Client: The target is a ClbS/DfsB family four-helix bundle protein from Alphaproteobacteria.

Target sequence: MPATSKTELLAASEREFSKLQQLLDDLPAMLRLEKDADGISPKDIVGHRAHWIDLFLGWYRDGLAGRPVWFPAKGYKWNETPRYNADLRQRQSGLSWQSVRSLLDSNHAELLALIEGLDEEELYGGPMKGSNNKWTTGRWAEAAGPSHYRSATKYLRQRRTRFEEERDRRNSDVRGQSGVT

Starting minibinder: DDNFDLDAAAKEEGISEENRPLFDAAYKYVRKRYPEIKDPEELKQSIVIYLGMHRIGIPYLLDDD

Folding the sequences together gives this model.
């Protein structure tokens, strides 16, 4: 269920981030940088979530200041996010696992600080300033934070399961080559 | 609800046939998560936003709740 209060939003943000951190800590080292058939690695997922928090924080700050807000980013429409995210992956290609983890941690802390600094009216009383739709600041924060953490966690658990199954099959195949199934 | 024309929304937003399954998944997610969104324009914008933000992760969010 989506958060409808500051207390619920903070609780969801902390819970889902903690779950994601636990998964990232336990992710096999060989998997962390492994690209799948679509060219996406766990590092790319972490870097994506870190960056999209920064995008949200930018939208909020620009809207508050009366500056133009570019959704999702200047030069891109929402239906162009595949290109935006491909460009992002290129820009992040030189970052290590530890670097994208640090970016996520830092941007998560900024997200929590923003939420802590706002009251119920500022979070849920109406559309975020500068938005062209009815989304509240709280809804945007939830989408950039806990919703992103939850979807990343579930995706990466599936990646880990596939990795472990492939590893187990390779071990079985080696035994099969020596006459053992 | 049944009054929302998902096909028309996908066409208006330039969703390719290749991307249509993810768009449909985002629609199901928004309807499940935010049942209070009744305005067709708000619903369409919300689908596009969630598709844009989550994309690969959308099918996994449908198993939540």
């Amino acid at each position: 269920m989506p958060a409808t209060s500051k207390t619920e939003l903070l609780a969801a943000s902390e819970r889902e981030f903690s779950k994601l951190q636990q998964l990232l800590d336990d992710l096999p080292a060989m998997l962390r940088l492994e690209k799948d058939a679509d060219g996406i690695s766990p590092k790319d997922i972490v870097g994506h979530r870190a960056h999209w928090i920064d995008l949200f924080l930018g939208w909020y700050r620009d809207g508050l200041a009366g500056r133009p807000v570019w959704f999702p980013a200047k030069g891109y429409k929402w239906n162009e996010t595949p290109r935006y995210n491909a460009d992002l992956r290129q820009r992040q290609s030189g970052l290590s696992w530890q670097s994208v983890r640090s970016l996520l941690d830092s941007n998560h802390a900024e997200l929590l600080a923003l939420i802590e600094g706002l009251d119920e009216e500022e979070l849920y009383g109406g559309p975020m300033k500068g938005s062209n739709n009815k989304w509240t600041t709280g809804r945007w924060a939830e989408a950039a934070g806990p919703s992103h953490y939850r979807s990343a966690t579930k995706y990466l658990r599936q990646r880990r399961t596939r990795f472990e199954e492939e590893r187990d099959r390779r071990n079985s195949d080696v035994r099969g080559q020596s006459g053992v199934t | 609800d049944d009054n929302f024309d998902l096909d028309a929304a996908a066409k208006e937003e330039g969703i390719s046939e290749e991307n249509r399954p993810l768009f449909d998944a985002a629609y199901k997610y928004v309807r499940k998560r935010y049942p209070e969104i009744k305005d067709p324009e708000e619903l369409k914008q919300s689908i596009v936003i969630y598709l844009g933000m989550h994309r690969i992760g959308i099918p996994y969010l449908l198993d939540d709740d």

Consultant: All structures and outcomes here are computed predictions, untested by experiment.

Client: What does I56K do, in the loop between the binder's third and fourth helices?

Consultant: It is predicted to bind far more weakly. The isoleucine rests against target I40 and Y155, whereas the lysine mutant cannot be placed reliably. A positive charge may be unwelcome in the loop as it stands.

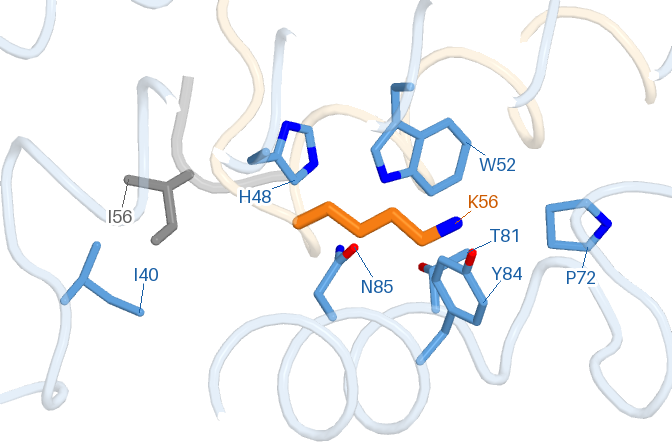
I56K overlaid on the earlier pose, with the old side chain gray, the new one orange, and target residues including I40, H48 and W52 blue. The close-ups each come from a single predicted structure, whose polar contacts are dashed; a bond that most other predictions lack is treated as absent in the text.

Client: And L61A, in the fourth helix?

Consultant: That mutant scores below the start. Leucine leans on target S151, which alanine hardly reaches, so the swap probably leaves a gap. Elsewhere, binder D64 loses its salt bridge to target R150.

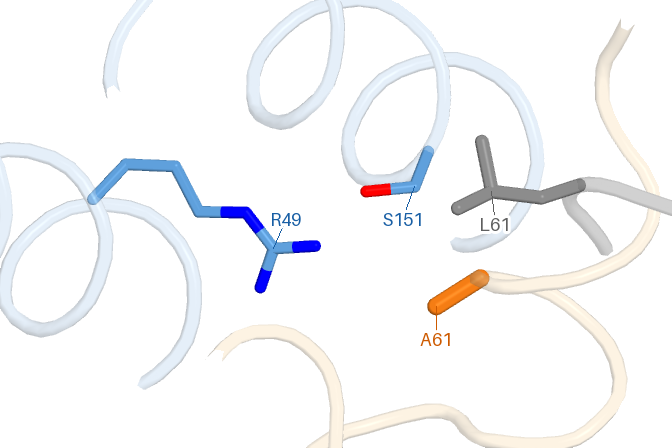
L61A near target R49 and S151, with the old binder overlaid on the new pose.

Client: What about Y60R, next door?

Consultant: Predicted binding is much weaker. Tyrosine lies against target K154, Y155 and Q158, and with arginine no dependable binding arrangement emerges. A broad ring likely suits this patch better than a positive charge beside K154.

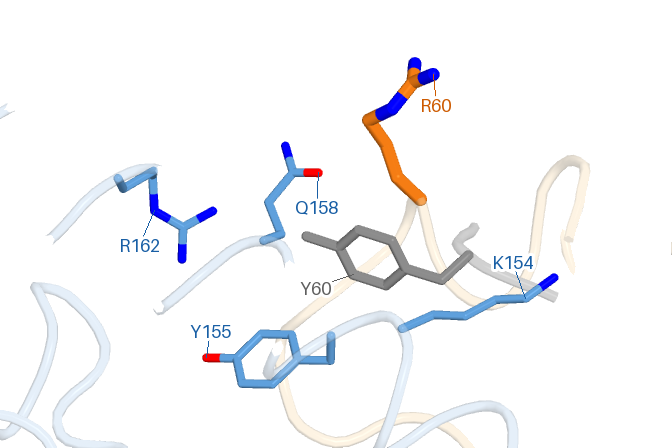
Y60R overlaid on the earlier pose, near target K154, Y155, Q158 and R162.

Client: How does H54F fare, in the third helix?

Consultant: It scores about level with the start and is not kept. Phenylalanine retains contact with target S147 and H148, and trades the hydrogen bond to S151 for packing against S151 and A143. The gain and loss may cancel.

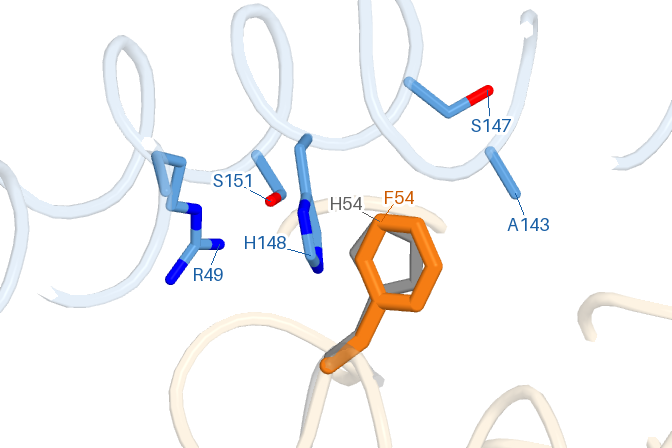
H54F among target A143, S147, H148 and S151.

Client: And I49M, in the same helix?

Consultant: It falls far below the start. Both side chains touch target W78, W135 and W140, so the contacts don't explain the drop. Perhaps stiff, branched isoleucine fits these rings better than flexible methionine.

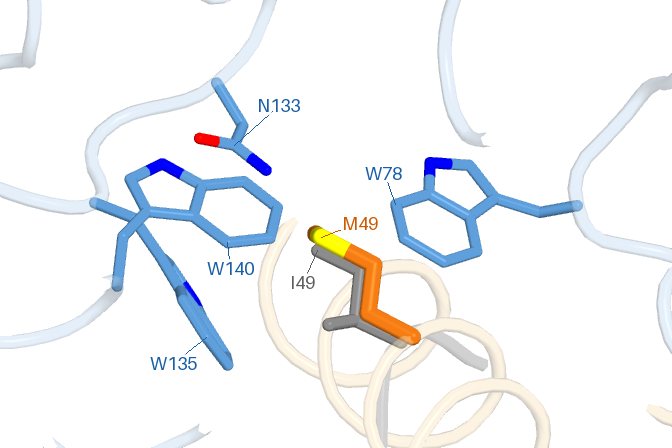
I49M beside target W78, N133, W135 and W140.

Client: What happens with S46A, a turn earlier?

Consultant: Much weaker binding is predicted. Serine hydrogen-bonds to target W135, while alanine has no hydroxyl and only grazes it. New polar contacts elsewhere apparently cannot replace that bond.

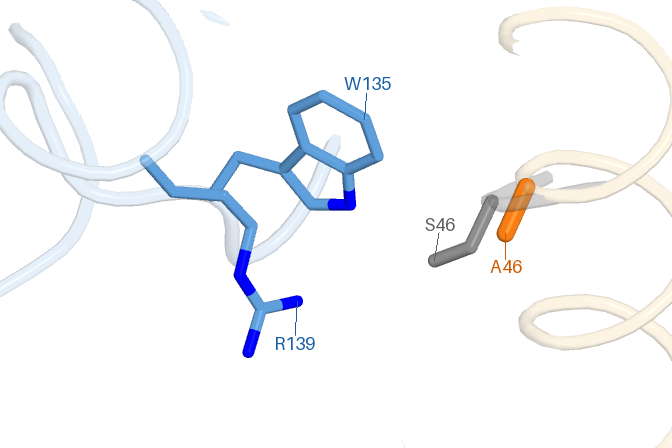
S46A beside target W135 and R139.

Client: And D64W, in the binder's tail?

Consultant: This mutant scores far below the start. Aspartate forms salt bridges with target R150 and K154, whereas tryptophan just brushes K154. Uncharged bulk seems a poor match for this basic patch.

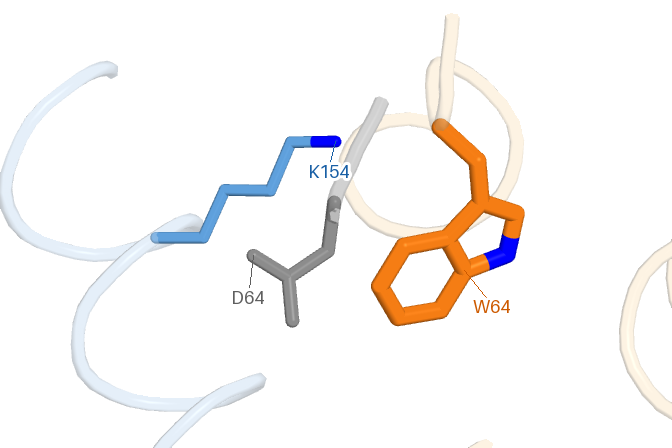
D64W near target K154, with the old binder overlaid on the new pose.

Client: What does Q45M do, in the third helix?

Consultant: It is predicted to bind more weakly. Glutamine only skims target N132 and N133, and methionine only skims W78. Binder D64 loses packing against target R150 and K154, but the local contacts offer no clear cause.

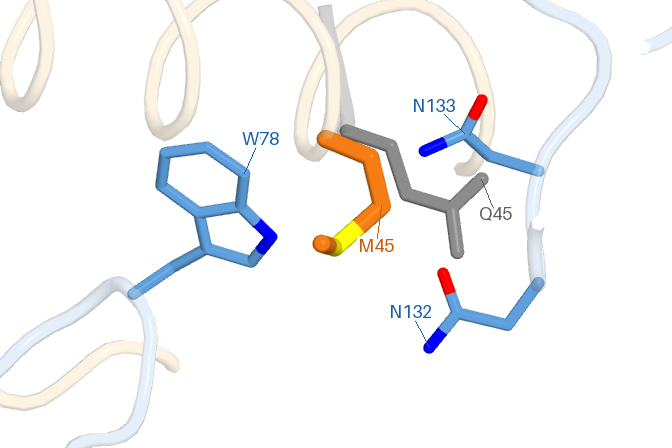
Q45M near target W78, N132 and N133.

Client: How about R55E, in the loop after that helix?

Consultant: It is predicted to bind more tightly and becomes the running best. Arginine rests on target P82; glutamate instead hydrogen-bonds to target N85 and forms a salt bridge with R89. The backbone of binder G52 also bonds to N85. These gains appear to outweigh the lost bridge between binder D64 and target R150.

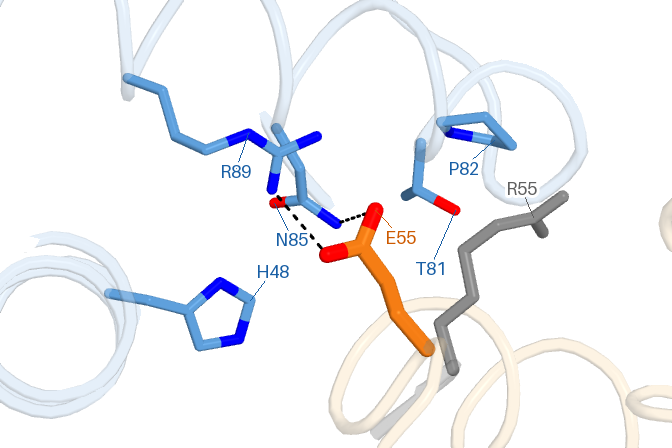
R55E with target P82, N85 and R89.

Client: With R55E carried forward, what does L61A do?

Consultant: It scores below the running best. Alanine again all but loses contact with target S151, suggesting that this position needs leucine's reach.

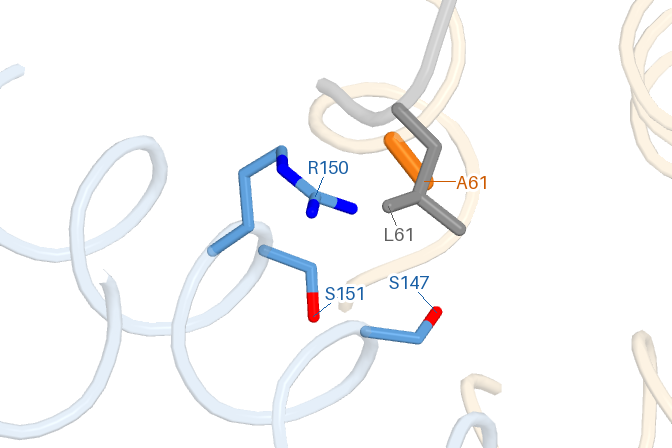
L61A beside target S147, R150 and S151.

Client: And Y34K, in the loop after the second helix?

Consultant: Predicted binding weakens sharply. Tyrosine sits against target P2 and R139, and the lysine mutant's placement is uncertain. Removing the ring and putting a positive charge near R139 could both contribute.

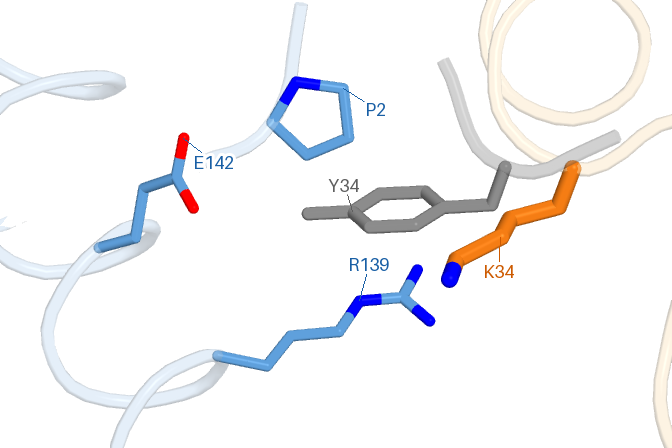
Y34K near target P2, R139 and E142.

Client: What about G57D, at the start of the fourth helix?

Consultant: It scores above the running best, so R55E+G57D goes forward. Glycine scarcely meets target S151. Aspartate fits against S151 and Y155 and makes a salt bridge with target R49, plausibly filling spare room while pairing a charge.

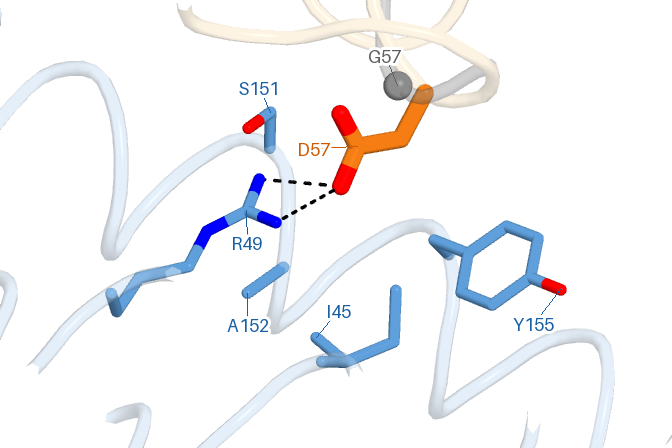
G57D among target R49, S151 and Y155.

Client: And E55V, back in the adjoining loop?

Consultant: That mutant is predicted to bind more weakly. Valine gives up the salt bridge to target R89 and most contact with N85. This suggests that glutamate contributes something of its own, beyond removing the original arginine.

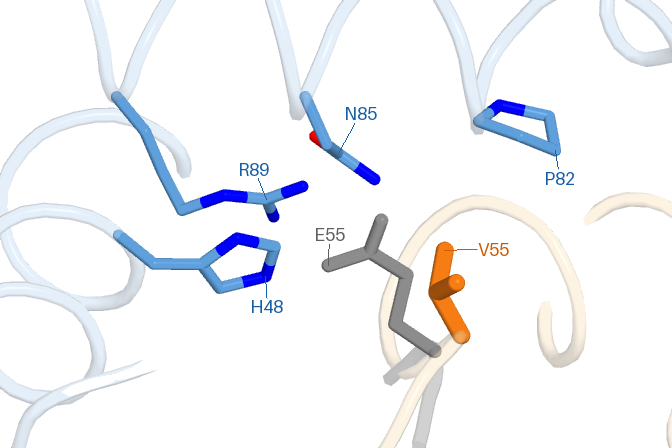
E55V near target H48, P82, N85 and R89.

Client: How does I49V do, in the third helix?

Consultant: It comes in below the running best. Valine still touches target W78, W135 and W140, but with one carbon fewer it may fill the space between them less well.

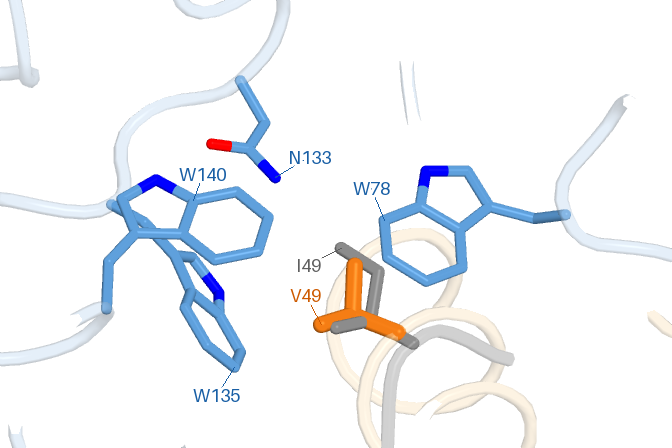
I49V beside target W78, W135 and W140.

Client: And I49M on this background?

Consultant: Weaker binding is predicted here too. Methionine keeps the three target tryptophans and adds N133. Since both shorter and longer side chains lose, isoleucine's shape probably matters more than extra contact.

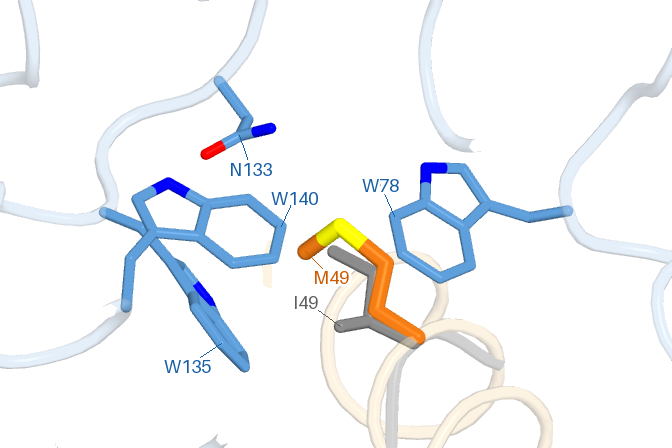
I49M among target W78, N133, W135 and W140.

Client: What does the loop swap I56K do on top of R55E+G57D?

Consultant: It is predicted to bind more tightly and is kept. Lysine retains isoleucine's contacts with target I40 and Y155 and adds salt bridges to target D36 and D38. On the starting binder, where this swap scores far lower, its neighbours are R55 and G57. Here it sits between two acids, which may offset its charge and anchor the loop, though no mutant separates their roles in the reversal.

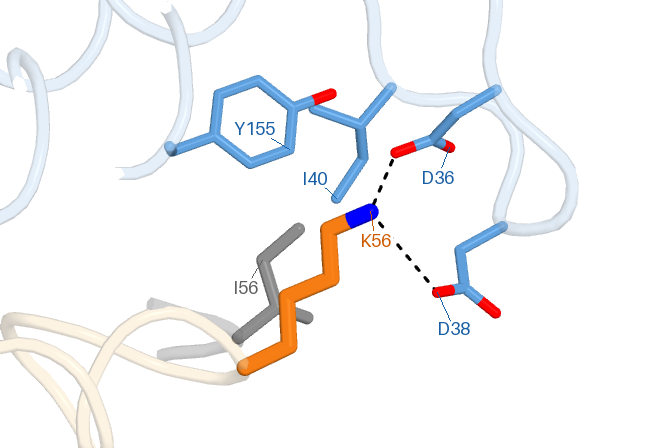
I56K with target D36, D38, I40 and Y155.

Client: And L61F, in the fourth helix?

Consultant: It scores far below the running best. Phenylalanine keeps target S151 and reaches K154, but hydrogen bonds vanish between binder D63's backbone and target K154, and between binder E13 and target N79. The ring may be too bulky, just as alanine seems too small.

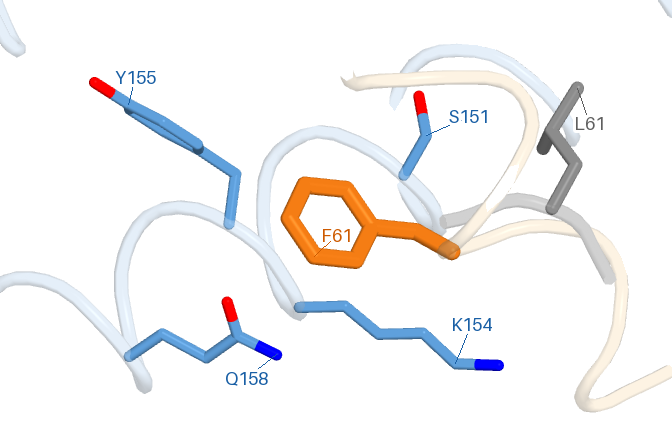
L61F near target S151, K154, Y155 and Q158, with the old binder overlaid on the new pose.

Client: Which design is best overall?

Consultant: R55E+I56K+G57D, which is predicted to bind far more tightly than the start.

Its sequence: DDNFDLDAAAKEEGISEENRPLFDAAYKYVRKRYPEIKDPEELKQSIVIYLGMHEKDIPYLLDDD

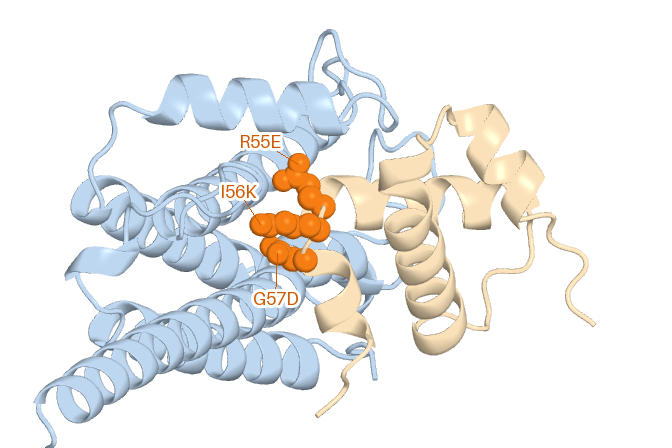
The final complex, with the target pale blue, the binder pale orange and the R55E+I56K+G57D side chains as orange spheres.

Client: What does this target want from a binder?

Consultant: The predictions favor an acid, a base and an acid at binder positions 55 to 57. E55 pairs with target R89, K56 with target D36 and D38, and D57 with target R49. The lysine's benefit appears only with the acids in place.

They also favor closely fitted packing: isoleucine at 49 among the target's tryptophans, serine at 46 bonding to target W135, tyrosines at 34 and 60, and leucine at 61. Position 54 accepts histidine or phenylalanine. Binder M53 nestles against target W52, A143, A144 and H148, though no swap tests it.

They disfavor trading either tyrosine for a positive residue, reshaping 49 or 61, and removing the hydroxyl at 46 or the acid at 55. Methionine at 45 and tryptophan at 64 are also predicted to weaken binding.